Q: The target is a HAD-superfamily hydrolase from Bacteroidota, possibly a single domain of it: MNKDVKAIVFDLGGVLLDLDFQKTFHAMSEVLQMEFSPENISDETNNLLAEYEKGKVRTETLIWHLQRLNKEVIVPEPSAMIMAWNAMLVGFKQSKLDILKQLKMDYRLYLLSNTNELHLKRIDQILLEQYHIQDFEGAFFDKAYYSHLIGMRKPDSEIYHFVTQDIGISPEKILFIDDNVANISAAEQYGWQTILYDVNTDLADNLQHRLKFL

The starting nanobody, numbered sequentially along its chain, is: QVQLQESGGGLVQAGGSLRLSCAASGRGGVFLNWGWFRQAPGKEREFVTAINLLDDSTNYADSVKGRFTISRDNAKNTAYLQMNSLKPEDTAVYYCAGTYSKTGFSGGAYDYWGQGTQVTVSS

A: Every structure and outcome here is a computed prediction, with no experiment behind it.

Q: The first mutant has Leu32 to Ile, in the nanobody's CDR1. How does its binding compare with the starting design's?

A: It is predicted to come out ahead. Leu32 only grazes the target's Phe162, whereas Ile32 rests against both Phe162 and Met152. The two side chains are equally large, so the gain probably comes from shape, with isoleucine's earlier branch fitting this hydrophobic patch better. This mutant becomes the parent, the best design so far, on which the next replacements are made.

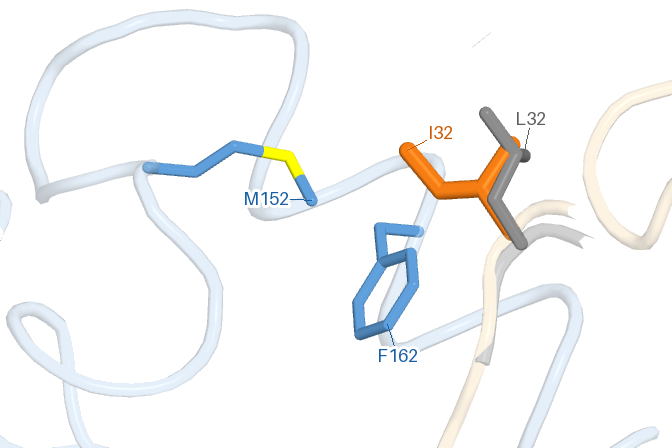
Leu32 to Ile beside the target's Met152 and Phe162, with the old side chain in gray, the new one in orange and target residues in blue. Here and below, any dashes link polar atoms that lie close in one sampled model; the discussion ignores those that don't recur across predictions.

Q: Do Arg27 to Val and Val30 to Glu in CDR1, with Leu54 to Tyr in CDR2, compromise recognition of the target?

A: Yes, severely in the prediction, which finds no reliable binding arrangement. In the parent, Arg27 forms salt bridges with the target's Asp124 and Glu137 and lies along Leu120, Tyr146 and Leu149. Val30 sits against the target's Lys143, Tyr145, Phe162 and Asp166, while Leu54 touches His161 and Phe162 and makes a backbone hydrogen bond to His161. Valine cannot form salt bridges, glutamate brings charge to a partly aromatic patch, and tyrosine needs more room. Any of these could contribute. The parent stays.

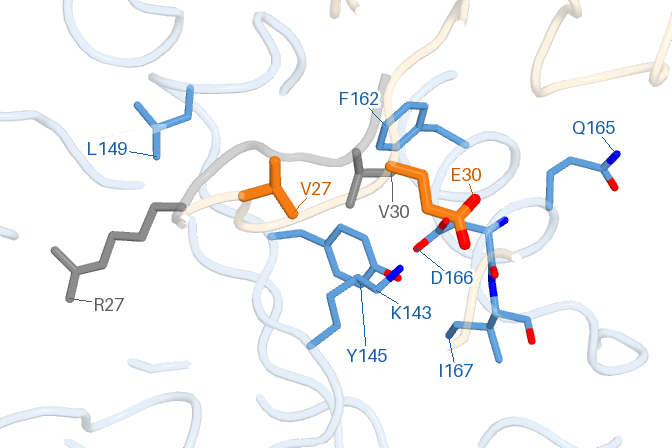
Arg27 to Val and Val30 to Glu, overlaid on the parent's pose near target residues including Lys143, Tyr145, Leu149 and Phe162.

Q: True or false: Ile32 to Leu in CDR1, with Asp55 to Lys in CDR2, would favor binding.

A: False; binding is predicted to be much worse, with no trustworthy pose. Restoring leucine presumably gives up the fit against the target's Met152 and Phe162, but the starting design docks with that same leucine. Asp55 has no lasting contact with the target, so the contacts do not explain a drop this large. Neither replacement is kept.

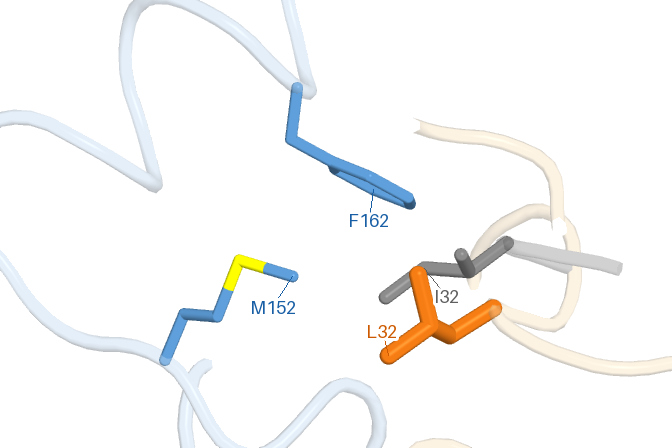
Ile32 to Leu beside the target's Met152 and Phe162.

Q: How does a mutant with Arg27 to Tyr and Gly28 to Val, both in CDR1, stack up against the parent?

A: It falls far behind in predicted binding and has no dependable placement. Tyrosine could offer a hydrophobic surface, but no positive charge for the target's Asp124 and Glu137. Gly28 only brushes the target's Leu149, though a valine there may restrict how the loop bends. The two effects cannot be separated, and the parent is unchanged.

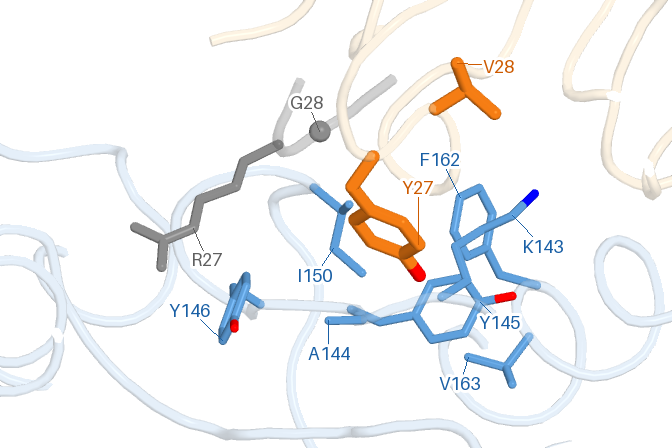
Arg27 to Tyr and Gly28 to Val, overlaid on the parent's pose near target residues including Tyr145, Tyr146, Ile150 and Phe162.

Q: Is recognition compromised by Arg27 to Tyr, Ile32 to Thr and Leu54 to Tyr together?

A: Yes, heavily, according to the model, which settles on no convincing complex. Besides removing the arginine's charge, this mutant puts a smaller, polar side chain where Ile32 meets the target's Met152 and Phe162. It also puts a bulky ring where Leu54 meets the target's His161 and Phe162. With three contact points altered, no single one can be blamed. None carries forward.

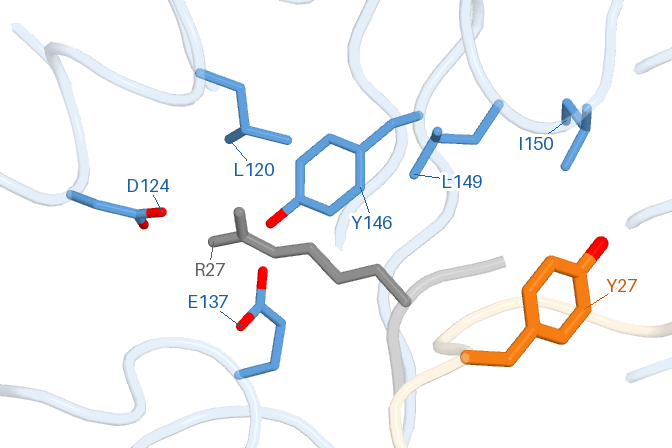
Arg27 to Tyr, overlaid on the parent's pose near the target's Leu120, Asp124, Glu137, Tyr146 and Leu149.

Q: True or false: Leu53 to Phe in CDR2, with Tyr100 to Phe in CDR3, would favor binding.

A: False; predicted binding drops sharply, and the pose becomes uncertain. Leu53 nestles against Phe162, Gln165 and Asp166 on a target helix, and Tyr100 lies on the target's Leu149 and Ile150. A ring at position 53 may be too bulky, while position 100 loses only a hydroxyl, but neither replacement is tested alone. The parent stands.

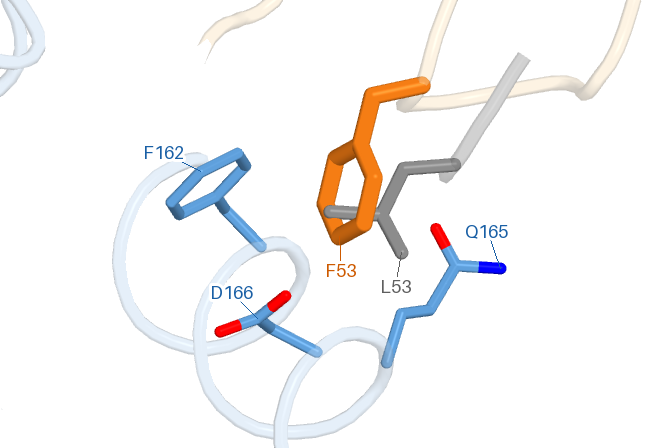
Leu53 to Phe beside the target's Phe162, Gln165 and Asp166.

Q: Where does Leu53 to Ile, on its own, stand relative to the parent?

A: Behind it in predicted binding. Ile53 keeps the target's Phe162 and Asp166 but no longer reaches Gln165. The nanobody's Val30 also loses touch with the target's Lys143 and Asp166, although framework residue Asn77 gains packing against Lys143. The altered branching seems to shift how the nanobody sits in this setting. The parent keeps its leucine.

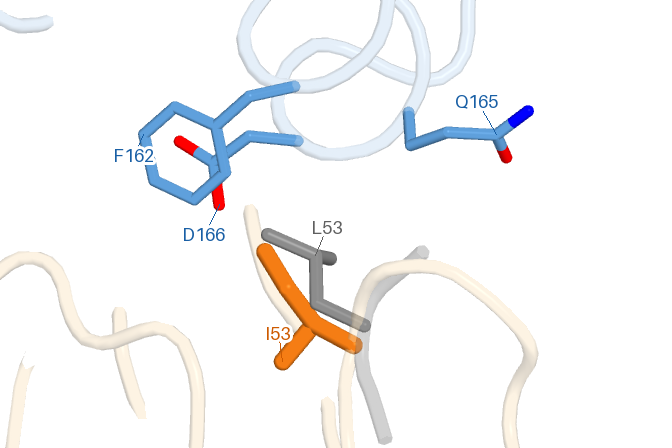
Leu53 to Ile beside the target's Phe162, Gln165 and Asp166.

Q: Does Leu53 to Ile combined with Tyr100 to Val compromise recognition?

A: No, recognition is predicted to improve. Ile53 now touches the target's Phe162, Gln165 and Asp166, as leucine does. Val100 holds on to the target's Ile150 and lets go of Leu149. Elsewhere, the nanobody's Asn77 gains packing on Lys143, and its Val30 loses Asp166.

Only Val100 distinguishes this mutant from the previous one, so it makes the difference when Ile53 is present. Perhaps the smaller side chain lets the neighboring loops settle better. This mutant is the new parent.

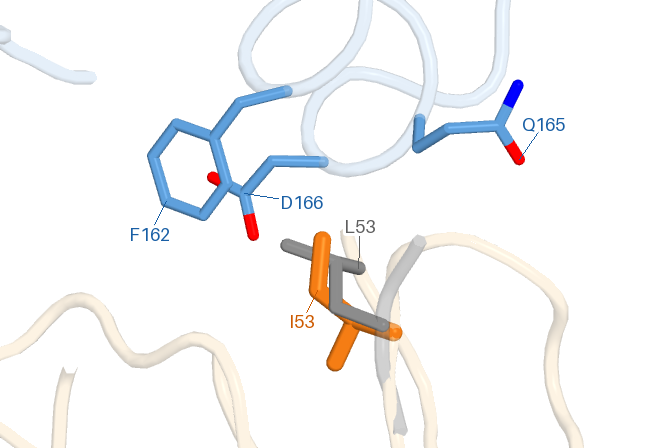
Leu53 to Ile in the double mutant, with the target's Phe162, Gln165 and Asp166.

Q: True or false: Ile53 to Lys and Leu54 to Gln, both in CDR2, would favor binding.

A: False; the prediction strongly disfavors binding and yields no credible pose. In the parent, both residues lean on the target's Phe162, and Leu54's backbone hydrogen-bonds to His161. Lysine might in principle pair with the target's Asp166, but two flexible, polar side chains probably cover the aromatic ring poorly. Ile53 and Leu54 remain.

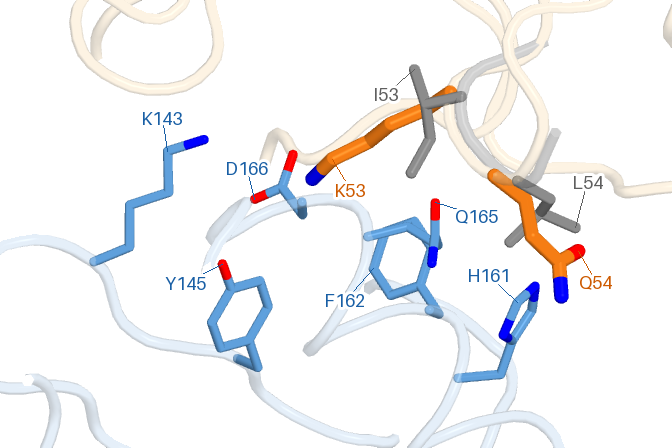
Ile53 to Lys and Leu54 to Gln, overlaid on the parent's pose near target residues including His161, Phe162, Gln165 and Asp166.

Q: How does Arg27 to Ile alone measure up to the parent?

A: Its predicted binding is far behind, with no secure docking position. As a single replacement, it shows that Arg27 itself matters. Arginine's long chain runs along the target's Leu120, Tyr146 and Leu149, and its charged tip pairs with Asp124 and Glu137. Isoleucine is hydrophobic but has neither the reach nor the charge, which likely explains the loss. Arg27 stays.

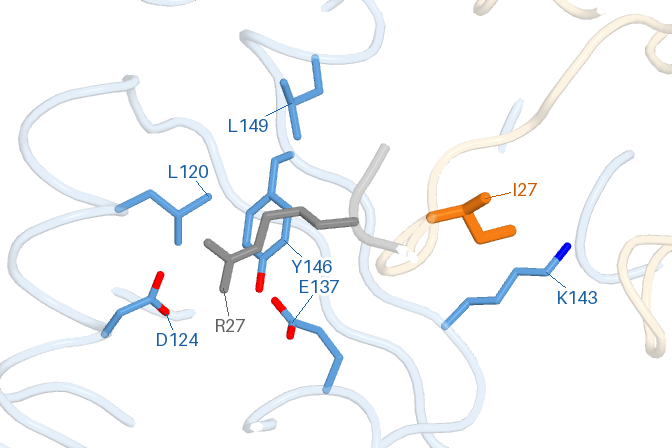
Arg27 to Ile, overlaid on the parent's pose near the target's Leu120, Asp124, Glu137, Tyr146 and Leu149.

Q: Do Gly29 to Ala in CDR1, Asp55 to Lys in CDR2 and Thr103 to Asp in CDR3 compromise recognition?

A: No, computed recognition improves. None of these positions holds a steady contact with the target before or after, so the effect appears indirect. The nanobody's Val30 gains the target's Ile150. Framework residue Arg72 forms a salt bridge with the target's Asp166, though it also approaches the like-charged Lys143.

Alanine may stiffen CDR1, and the charge changes may adjust the other loops, but no replacement can be credited individually. Lys55, also present in an earlier mutant that fares poorly, is evidently tolerated here. All three enter the parent.

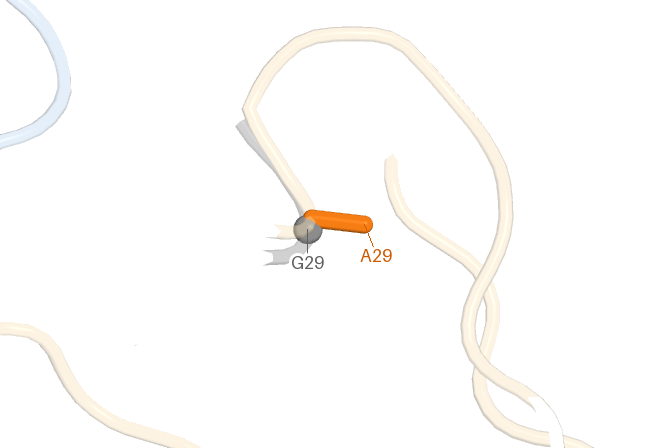
Gly29 to Ala, with no target residue close enough to be drawn.

Q: True or false: Val30 to Ser, in CDR1, would favor binding.

A: False; it is expected to weaken binding. Val30 fits among the target's Lys143, Tyr145, Ile150 and Phe162. Serine keeps Tyr145 and Phe162 and hydrogen-bonds to Lys143, but loses Ile150. The nanobody's Ala29 adds a backbone hydrogen bond to Lys143, and its Asn74 touches the target's Gly168. These additions apparently do not repay the lost hydrophobic packing, so valine is retained.

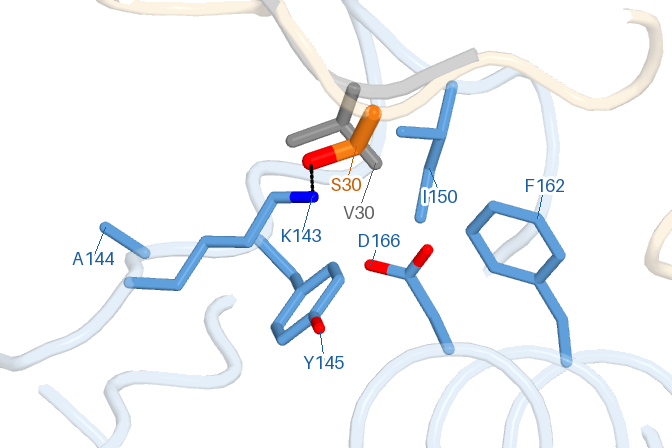
Val30 to Ser among target residues including Lys143, Tyr145, Ile150 and Phe162.

Q: How does a mutant with Arg27 to His and Phe31 to Pro, both in CDR1, compare with the parent?

A: It trails far behind in predicted binding, without a well-defined pose. Histidine is shorter than arginine and mostly neutral, making it a poor partner for the target's Asp124 and Glu137. Phe31 only skims the target's Phe162, but proline could distort the backbone between the nanobody's Val30 and Ile32. Either could contribute, and neither is adopted.

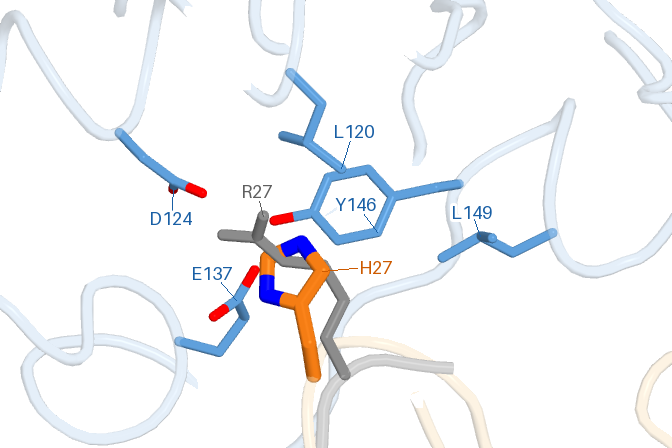
Arg27 to His, overlaid on the parent's pose near the target's Leu120, Asp124, Glu137, Tyr146 and Leu149.

Q: Does recognition suffer with Arg27 to Pro in CDR1, plus Ile53 to Phe and Asp56 to Tyr in CDR2?

A: Yes, it is predicted to suffer greatly, and no reliable complex emerges. Proline cannot supply Arg27's salt bridges. Phenylalanine may crowd the spot Ile53 fills beside the target's Phe162, Gln165 and Asp166, while Asp56 has only a glancing contact with Gln165. Losing the arginine could be enough, so this says little about the two rings. The parent is kept.

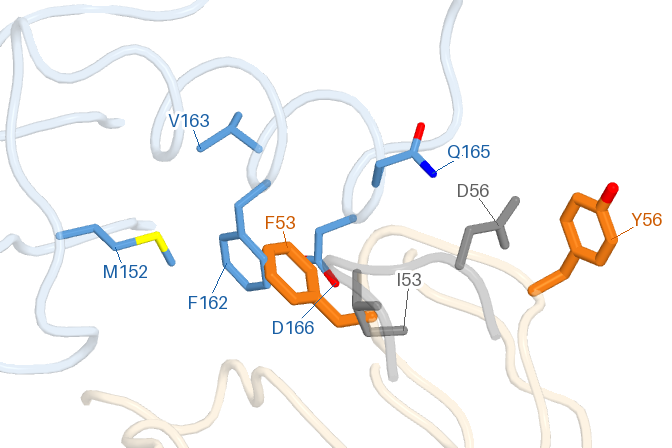
Ile53 to Phe and Asp56 to Tyr, overlaid on the parent's pose near target residues including Phe162, Gln165 and Asp166.

Q: True or false: Arg27 to Gly, Ile32 to Val and Asp56 to Ser would favor binding.

A: False; modelled binding is much poorer, with no clear placement on the target. Glycine removes the whole side chain that engages the target's acidic pair. Valine shortens the residue resting on the target's Met152 and Phe162, and serine alters a marginal contact with Gln165. The missing arginine is the likeliest cause, though it is not isolated here. The parent remains.

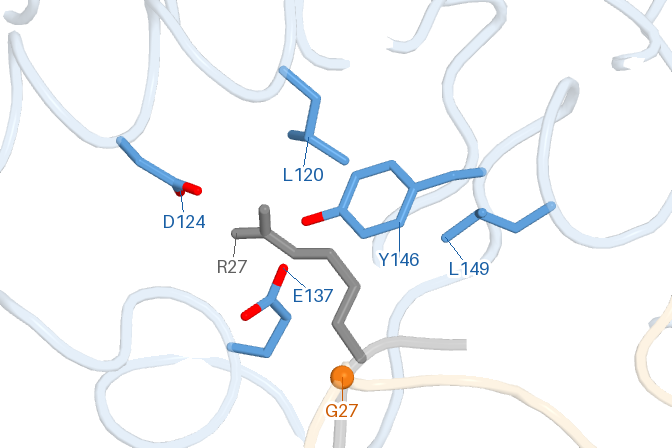
Arg27 to Gly, overlaid on the parent's pose near the target's Leu120, Asp124, Glu137, Tyr146 and Leu149.

Q: Which design is best overall?

A: The current parent, carrying Gly29 to Ala, Leu32 to Ile, Leu53 to Ile, Asp55 to Lys, Tyr100 to Val and Thr103 to Asp. It has a confidently modelled interface and far better predicted binding than the starting design.

Its sequence is: QVQLQESGGGLVQAGGSLRLSCAASGRGAVFINWGWFRQAPGKEREFVTAINILKDSTNYADSVKGRFTISRDNAKNTAYLQMNSLKPEDTAVYYCAGTVSKDGFSGGAYDYWGQGTQVTVSS

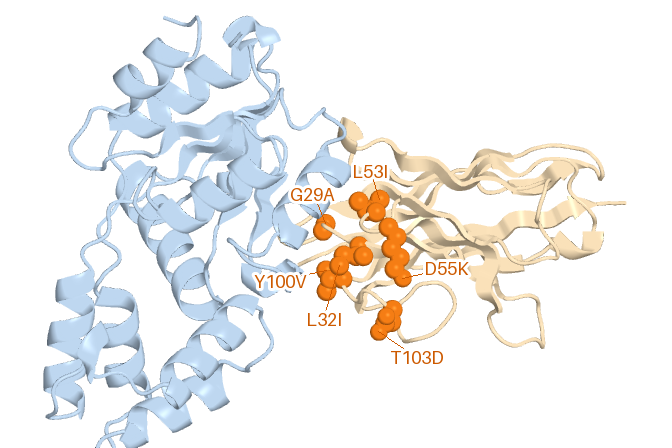
The final complex, with the target in pale blue, the nanobody in pale orange and side chains that differ from the start as orange spheres.

Q: What does this target want from a binder?

A: The predictions favor a long, positive side chain at nanobody position 27, where arginine pairs with the target's Asp124 and Glu137. They also favor aliphatic side chains around the target's Phe162, supplied by Val30, Ile32, Ile53 and Leu54. A compact Val100 on the target's Ile150 works well together with Ile53.

Polar contacts complete the modelled interface, although they are not tested directly. The nanobody's Arg72 pairs with the target's Asp166 and its Lys102 with Glu158, while Asn77 hydrogen-bonds to Lys143 and the Leu54 backbone to His161.

Above all, the predictions argue against replacing Arg27, since every mutant lacking it fares far worse. They also disfavor trading Val30's packing for serine's hydrogen bond. Polar or aromatic side chains at positions 53 and 54 look unfavorable too, though that evidence comes only from combined replacements.